Side-chain replacements in a nanobody against FliS

The target is the flagellar secretion chaperone FliS.

Target sequence: MSPNKQHQAYQDNAVNTASGAELTLMLYNGCMKFVKQAIKDVEANHFEEKNTNIQKAQNIIQELIITLDPKIEISNQFLPLYDYMLFRLKEANINNNVEYLQEVLELITDFRDTWKQVILEIRKKQYAQGAHV

Starting nanobody, numbered sequentially along the chain: QVQLQESGGGLVQPGGSLRLSCAASGFDPGDISESWVRQAPGEGREWVSSILVYTGSTYYADSVKGRFTIARDNVKNTLYLLMDSLKSDDTAVYYCARAVLRGGRAEYDYWGQGTQVTVSS

Modelled complex:
């Protein structure tokens, strides 16, 4: 197989992996990372780092909001849930509240796991079974 | 426990205006959004507008953008829908609803009984 054909197959796979879907998954994972770090920062009394990591998590949630179709997301309650997470992150930052950070972490993890399932279902989209040769 | 009561519906001519109110009694700490949803005869429910509890951000269906305004009075615990430039297609029963966060999920748990809006020439 020529090197040019392998390079083409790799590029086609990258395009076909639904790059928007993978970017969204990376945003969820990044948000989880920053919230986990903020929990450690609060527990260690590292308040400057805590503030930075909470702000980074909030910025990721704002990016998620900007990329949504509001009609679809309100029907699925995503926008209200993102709105709630921004509020809880703000309150956790003010009060150094690990329980609020844990609540946000659980919600983000649920979103990430749900999004993984959506990606899996899109890839299994149907015609997969069918043909025998 | 939350109870919702809509009011302000009625008969209006095309191009007219109405203000709907949704008075709430009680409070659920899980409330995350307040919405107006309408149902025309023989049709399914259609989302109209929402206001998000924490940021106050507002969203509208394309069919009502520029004509309807959602607003909340926190002191009175009352949600409003200001409807201008009404059309016959706006004829429906209008419900207010609250979405509630429970166990990581959000559902419309509280509904009013509805108020009739009729736009007739």
């Amino acid at each position: 197989m020529s090197p040019n054909k392998q390079h083409q197959a790799y590029q086609d796979n990258a395009v076909n992996t639904a790059s928007g879907a993978e970017l969204t998954l990376m945003l969820y994972n990044g948000c989880m990372k920053f919230v986990k770090q903020a929990i450690k920062d609060v527990e260690a009394n590292h308040f400057e780092e805590k503030n930075t990591n909470i702000q980074k998590a909030q910025n990721i949630i704002q990016e998620l909001i900007i990329t949504l179709d509001p009609k679809i997301e309100i029907s699925n309650q995503f926008l209200p849930l993102y709105d709630y997470m921004l509020f809880r992150l703000k309150e956790a930052n003010i009060n150094n509240n690990v329980e609020y950070l844990q609540e946000v972490l659980e919600l983000i993890t649920d979103f990430r796991d749900t999004w993984k399932q959506v990606i899996l279902e899109i890839r299994k989209k149907q015609y997969a079974q069918g043909a025998h040769v | 426990q939350v109870q919702l009561q809509e009011s302000g519906g009625g008969l209006v001519q095309p191009g007219g205006s109405l203000r709907l109110s949704c008075a709430a009694s009680g409070f659920d700490p899980g409330d995350i959004s307040e919405s107006w949803v309408r149902q025309a005869p023989g049709e399914g429910r259609e989302w109209v507008s929402s206001i998000l509890v924490y940021t106050g951000s507002t969203y509208y269906a394309d069919s009502v953008k520029g004509r309807f305004t959602i607003a909340r009075d926190n002191v009175k615990n009352t949600l409003y829908l200001l409807m201008d430039s009404l059309k016959s297609d706006d004829t429906a029963v209008y419900y207010c609803a609250r979405a509630v966060l429970r166990g990581g999920r959000a559902e419309y748990d509280y509904w009013g009984q509805g108020t009739q809006v009729t736009v007739s020439s």

Every structure and every effect on binding described here is a computer prediction, not a measurement.

Can you tell if R105E compromises predicted binding?

Result: Yes, it does, and the starting design remains the parent sequence. R105, in the nanobody's CDR3, has no steady contact with FliS, yet with glutamate there the complex can no longer be modelled reliably. Reversing the charge may be unfavorable, but the contacts do not explain the loss.

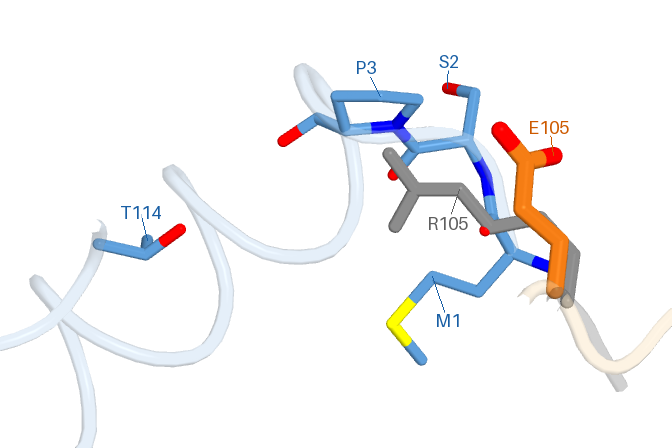
R105E near target residues M1, S2, P3 and T114, with the old side chain in gray, the new one in orange and the target's residues in blue. Dashes in these pictures mark polar contacts in a single prediction; some don't hold up in repeat predictions, and the text doesn't count them.

How does Y54A+Y59K look for binding?

Result: Very poor; predicted binding deteriorates sharply, and the mutant is dropped. Both tyrosines belong to CDR2. Y54 lies against target D83, Y84 and F87 and has a backbone hydrogen bond to D83, while Y59 covers target I74 and L79. The mutant has no dependable pose. Losing two rings from largely nonpolar surfaces is a likely cause, though their shares cannot be separated.

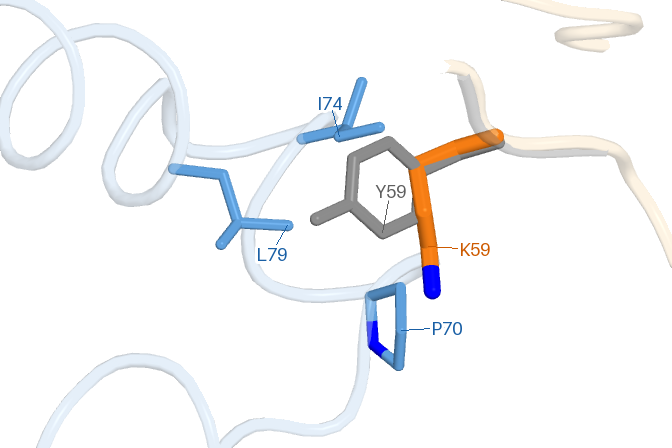
Y59K, with the mutant laid onto the parent's pose, beside target P70, I74 and L79.

Does the Y54W mutant retain, exceed or fall short of the predicted binding of the parent sequence?

Result: It falls short, so Y54 stays. Tryptophan is also aromatic, but the model cannot place this mutant with confidence. The surface formed by target D83, Y84 and F87 may suit tyrosine's single ring and hydroxyl better than a bulkier double ring.

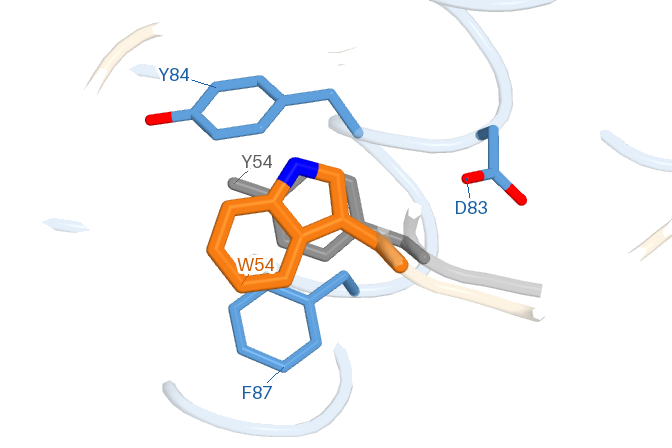
Y54W with target D83, Y84 and F87.

Does Y54N+A106L compromise binding?

Result: Yes, modelled binding is compromised, and neither replacement is kept. Asparagine removes the ring that meets target Y84 and F87, while leucine enlarges a small CDR3 residue that touches target Q77 and L81. No trustworthy pose emerges, and either change could be responsible.

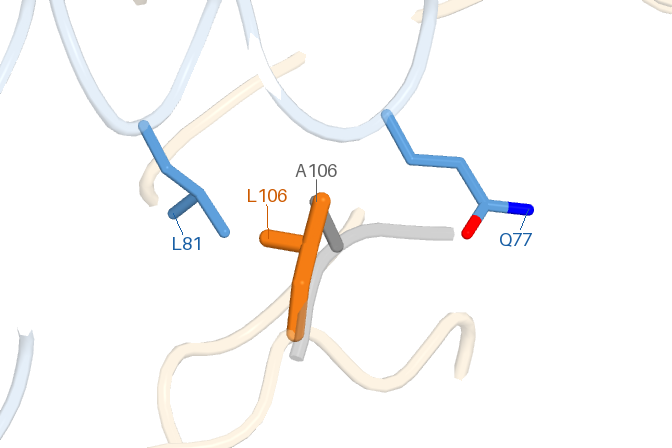
A106L with target Q77 and L81.

How does Y54F+Y59E look for binding?

Result: Poor; binding is predicted to deteriorate, and the parent sequence stands. Phenylalanine keeps the ring at nanobody position 54 but lacks the hydroxyl. Glutamate puts a charge where Y59 rests on target I74 and L79, which is plausibly costly beside such nonpolar residues. With two changes and an uncertain pose, however, the cause stays open.

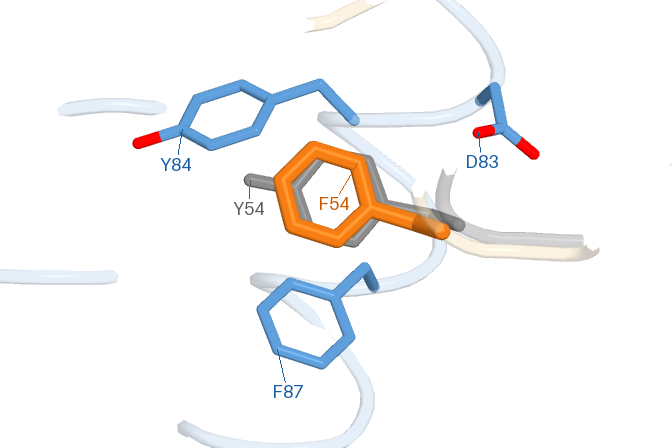
Y54F with target D83, Y84 and F87.

Does the I32L mutant retain, exceed or fall short of the parent sequence's computed binding?

Result: It exceeds it, and I32L enters the parent sequence. In CDR1, I32 touches target P80 and L81, whereas L32 touches P80 and Y84. Leucine is the same size and similarly hydrophobic, but it branches farther from the backbone. That shape probably helps it reach the target's tyrosine ring.

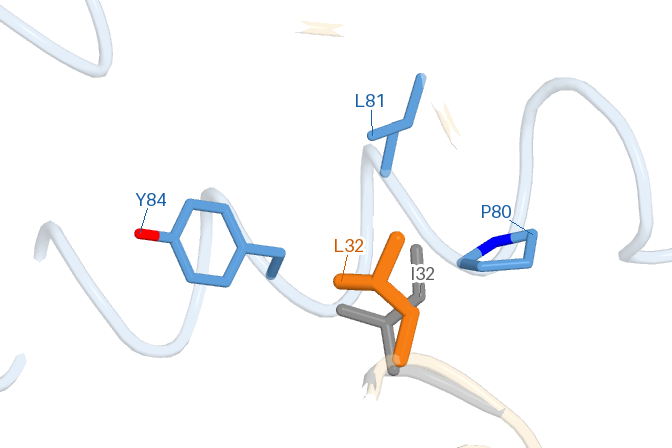
I32L, with the earlier nanobody laid onto the new pose, beside target P80, L81 and Y84.

Can you tell if L101W compromises binding?

Result: Yes, predicted binding is severely compromised, so L101 is retained. This CDR3 leucine rests against target Y84, the same residue that nanobody L32 now reaches. The tryptophan mutant cannot be placed reliably, which suggests that a large, rigid ring fits this spot badly.

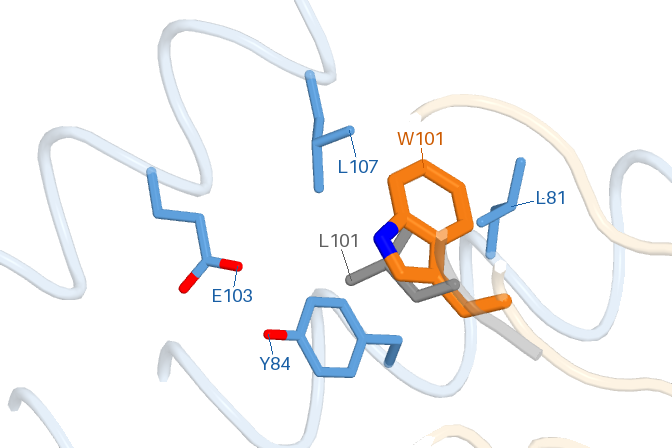
L101W with target L81, Y84, E103 and L107.

How does T55S look for binding?

Result: Promising: predicted binding improves, and T55S is carried forward. In CDR2, T55 hydrogen-bonds to target D83 through both backbone and side chain, and also presses against it. Serine keeps both kinds of bond without that packing. The hydroxyl therefore seems to be the useful part, while threonine's extra methyl may crowd the aspartate.

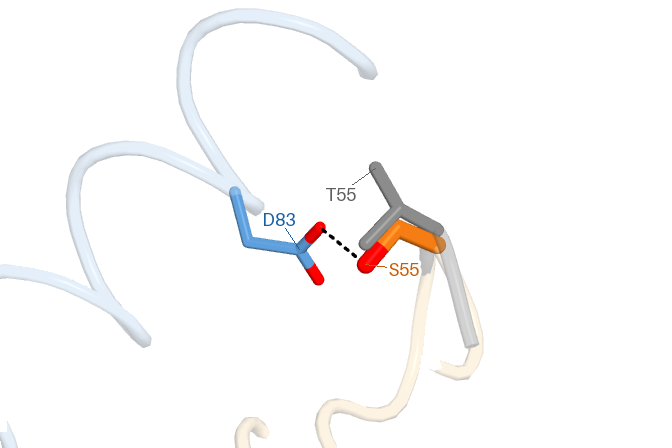
T55S with target D83.

Does the S55T+A106T mutant retain, exceed or fall short of the modelled binding of the parent sequence?

Result: It falls short and is set aside. Nanobody T55 regains its packing against target D83. A106 touches target L81 in the parent, while T106 instead meets Q77 and P80 and hydrogen-bonds to the Q77 backbone. Undoing the favorable serine could account for the loss, so the effect of A106T alone is unknown. An added hydrogen bond does not guarantee a better design.

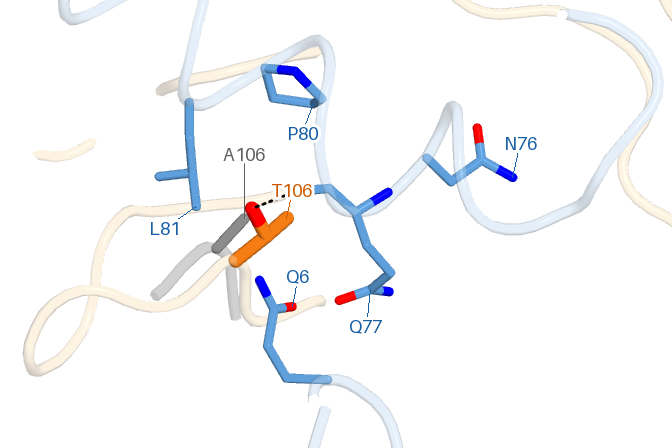
A106T with target Q6, N76, Q77, P80 and L81.

Does V53R+G103N compromise binding?

Result: It doesn't; it strengthens predicted binding, and both replacements join the parent sequence. In CDR2, R53 only grazes target D83, as valine does. In CDR3, neither G103 nor N103 has a lasting contact with FliS. Arginine might attract the aspartate from a distance, or asparagine might restrain the loop, but the contacts do not explain the gain and neither replacement can be credited alone.

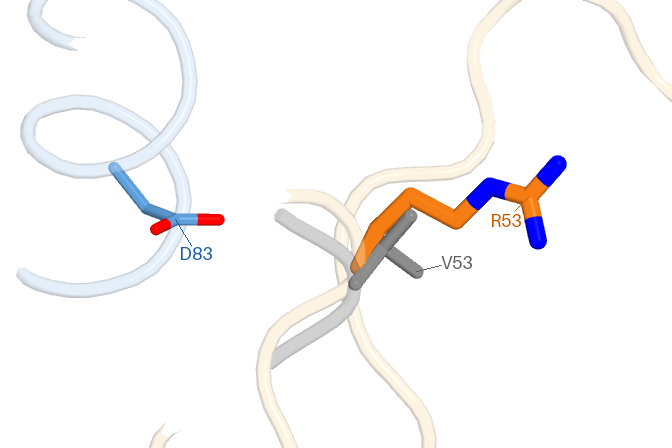
V53R with target D83.

How does L32S+R105M look for binding?

Result: Very poor; computed binding drops steeply, and the mutant is discarded. In the current parent, L32 lies against target P80, L81 and Y84, and serine keeps none of these contacts. Nanobody R105 merely brushes target L81, whereas M105 meets target M1, Q6, A9, Y10, Q77 and F78.

The nanobody also shifts on FliS. Its R53 gains a backbone hydrogen bond to target D83, its L101 reaches target P80, and its A106 bonds backbone to backbone with target Q77. These additions do not rescue the design. Loss of the hydrophobic contact at position 32 is a plausible cause, although that change is not tested alone.

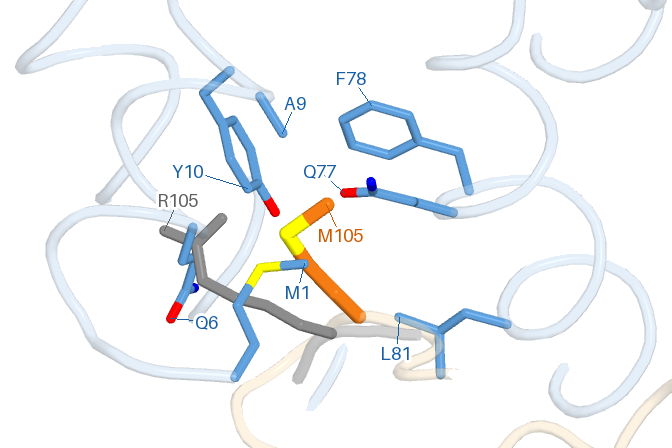
R105M, with the earlier nanobody laid onto the new pose, beside target M1, Q6, A9, Y10, Q77, F78 and L81.

Does the D31L mutant retain, exceed or fall short of the parent sequence's predicted binding?

Result: It roughly retains it, and the parent sequence keeps D31. Neither aspartate nor leucine at this CDR1 position makes steady contact with FliS. Although it is next to nanobody L32, the added hydrophobic side chain apparently has nothing to rest on.

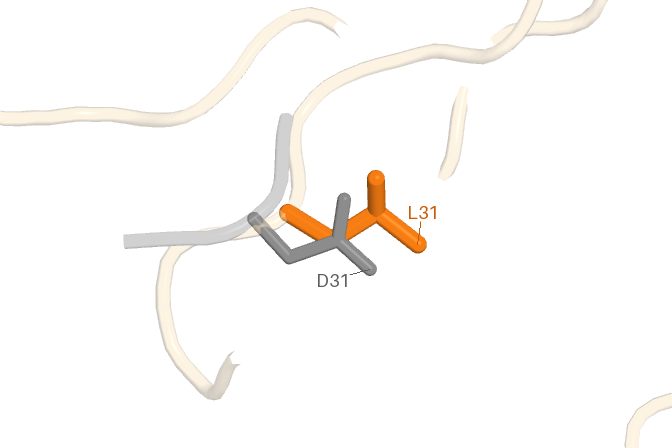
D31L, with no target residue near enough to be drawn.

Can you tell if L32F compromises binding?

Result: Yes, binding is expected to be much weaker, and L32 stays. Leucine fits against target P80, L81 and Y84, but the phenylalanine mutant yields no convincing pose. Since isoleucine also does worse than leucine, this site seems to select for shape as well as hydrophobicity, and an aromatic ring is probably too bulky.

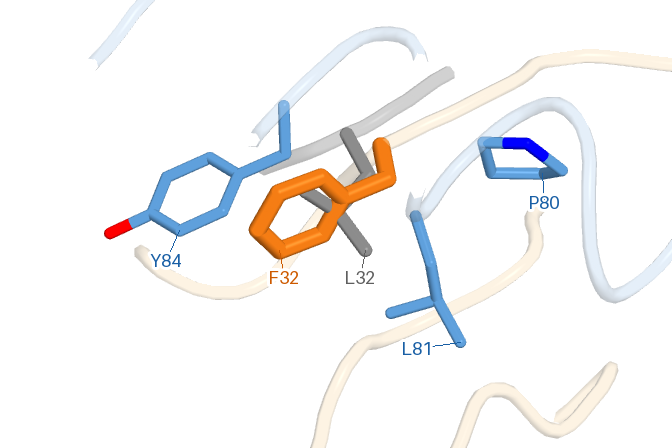
L32F with target P80, L81 and Y84.

How does V100S look for binding?

Result: Unremarkable, with predicted binding about unchanged, and the replacement is not adopted. Unlike its CDR3 neighbor L101, position 100 has no consistent contact with FliS as either valine or serine. That probably explains why a polar residue is tolerated there.

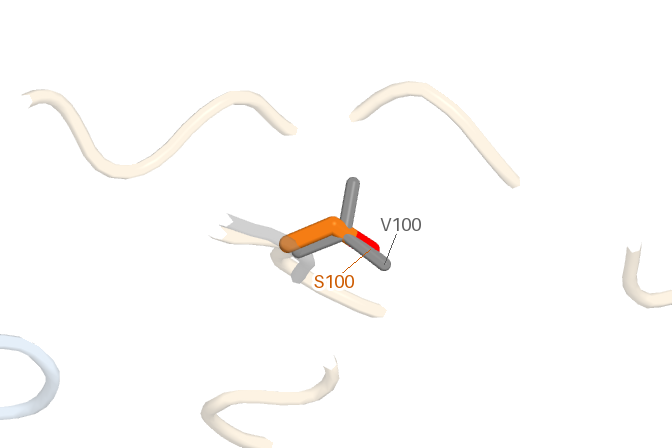
V100S, with no target residue close enough to appear.

Does the L52P+A106L mutant retain, exceed or fall short of the computed binding of the parent sequence?

Result: It falls far short, and neither replacement is kept. In CDR2, L52 contacts target L79, P80 and D83, and proline loses the P80 contact. Nanobody L106 touches target Q77 and P80 in addition to the L81 that alanine reaches. Proline may distort the stretch that presents nanobody Y54 and S55, and leucine may crowd its site, but this pair cannot tell those effects apart.

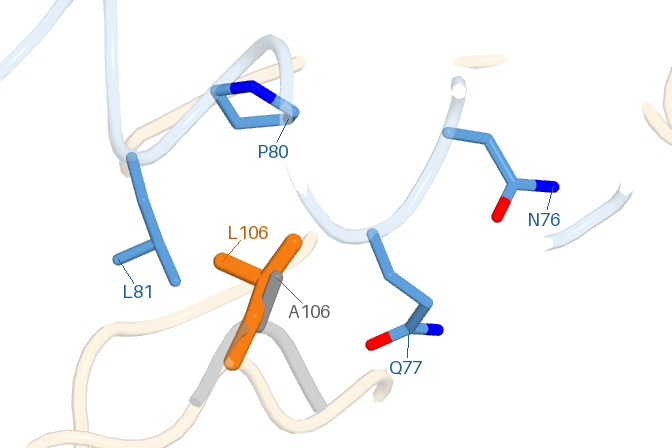
A106L with target N76, Q77, P80 and L81.

Does A106P compromise binding?

Result: No, predicted binding is essentially intact, but with no clear gain A106 stays. Proline keeps the contact with target L81 and adds Q77, while nanobody Y59 picks up target S75. A compact ring appears acceptable at this CDR3 position, though the extra contacts bring no evident benefit.

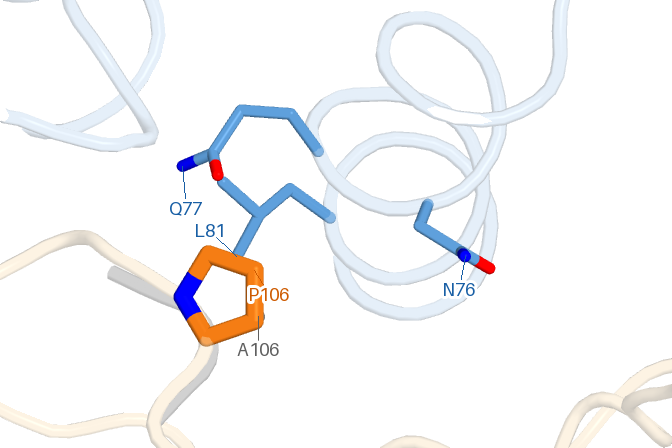
A106P, with the earlier nanobody laid onto the new pose, beside target N76, Q77 and L81.

The best design overall carries I32L+V53R+T55S+G103N. It is predicted to bind far better than the starting nanobody, and its interface is modelled with confidence.

Final sequence: QVQLQESGGGLVQPGGSLRLSCAASGFDPGDLSESWVRQAPGEGREWVSSILRYSGSTYYADSVKGRFTIARDNVKNTLYLLMDSLKSDDTAVYYCARAVLRNGRAEYDYWGQGTQVTVSS

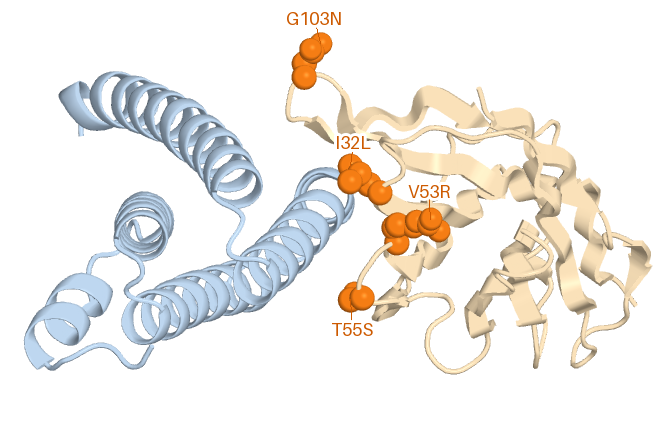
The whole final complex, with FliS in pale blue, the nanobody in pale orange and the side chains from I32L+V53R+T55S+G103N as orange spheres.

The predictions favor a binder that covers the helical FliS surface from N76 to F87 with well-fitted hydrophobic side chains and offers hydrogen bonds to target D83. Leucine suits nanobody position 32, against target P80, L81 and Y84. It also suits position 52, against target L79, P80 and D83, and position 101, against target Y84. Tyrosine is the best residue tried at nanobody position 54, where its ring meets target Y84 and F87 and its backbone bonds to D83. At position 55, serine's small hydroxyl side chain is preferred for that same aspartate.

Around this core, nanobody Y59 covers target L79, W47 meets target I72 and N76, and Y108 hydrogen-bonds to the backbone of target N76. A compact alanine or proline at position 106 is enough beside target L81. Nanobody R53 and N103 are favored as a pair, for reasons the contacts leave unclear.

The predictions argue against bulky aromatics at nanobody positions 32 and 101, tryptophan at 54 and glutamate at 105. Serine at 32, proline at 52, a charge at 59 and leucine at 106 are also suspect, although each appears only alongside another replacement. The changes tried at positions 31 and 100 offer little, and more contacts alone do not mean stronger predicted binding.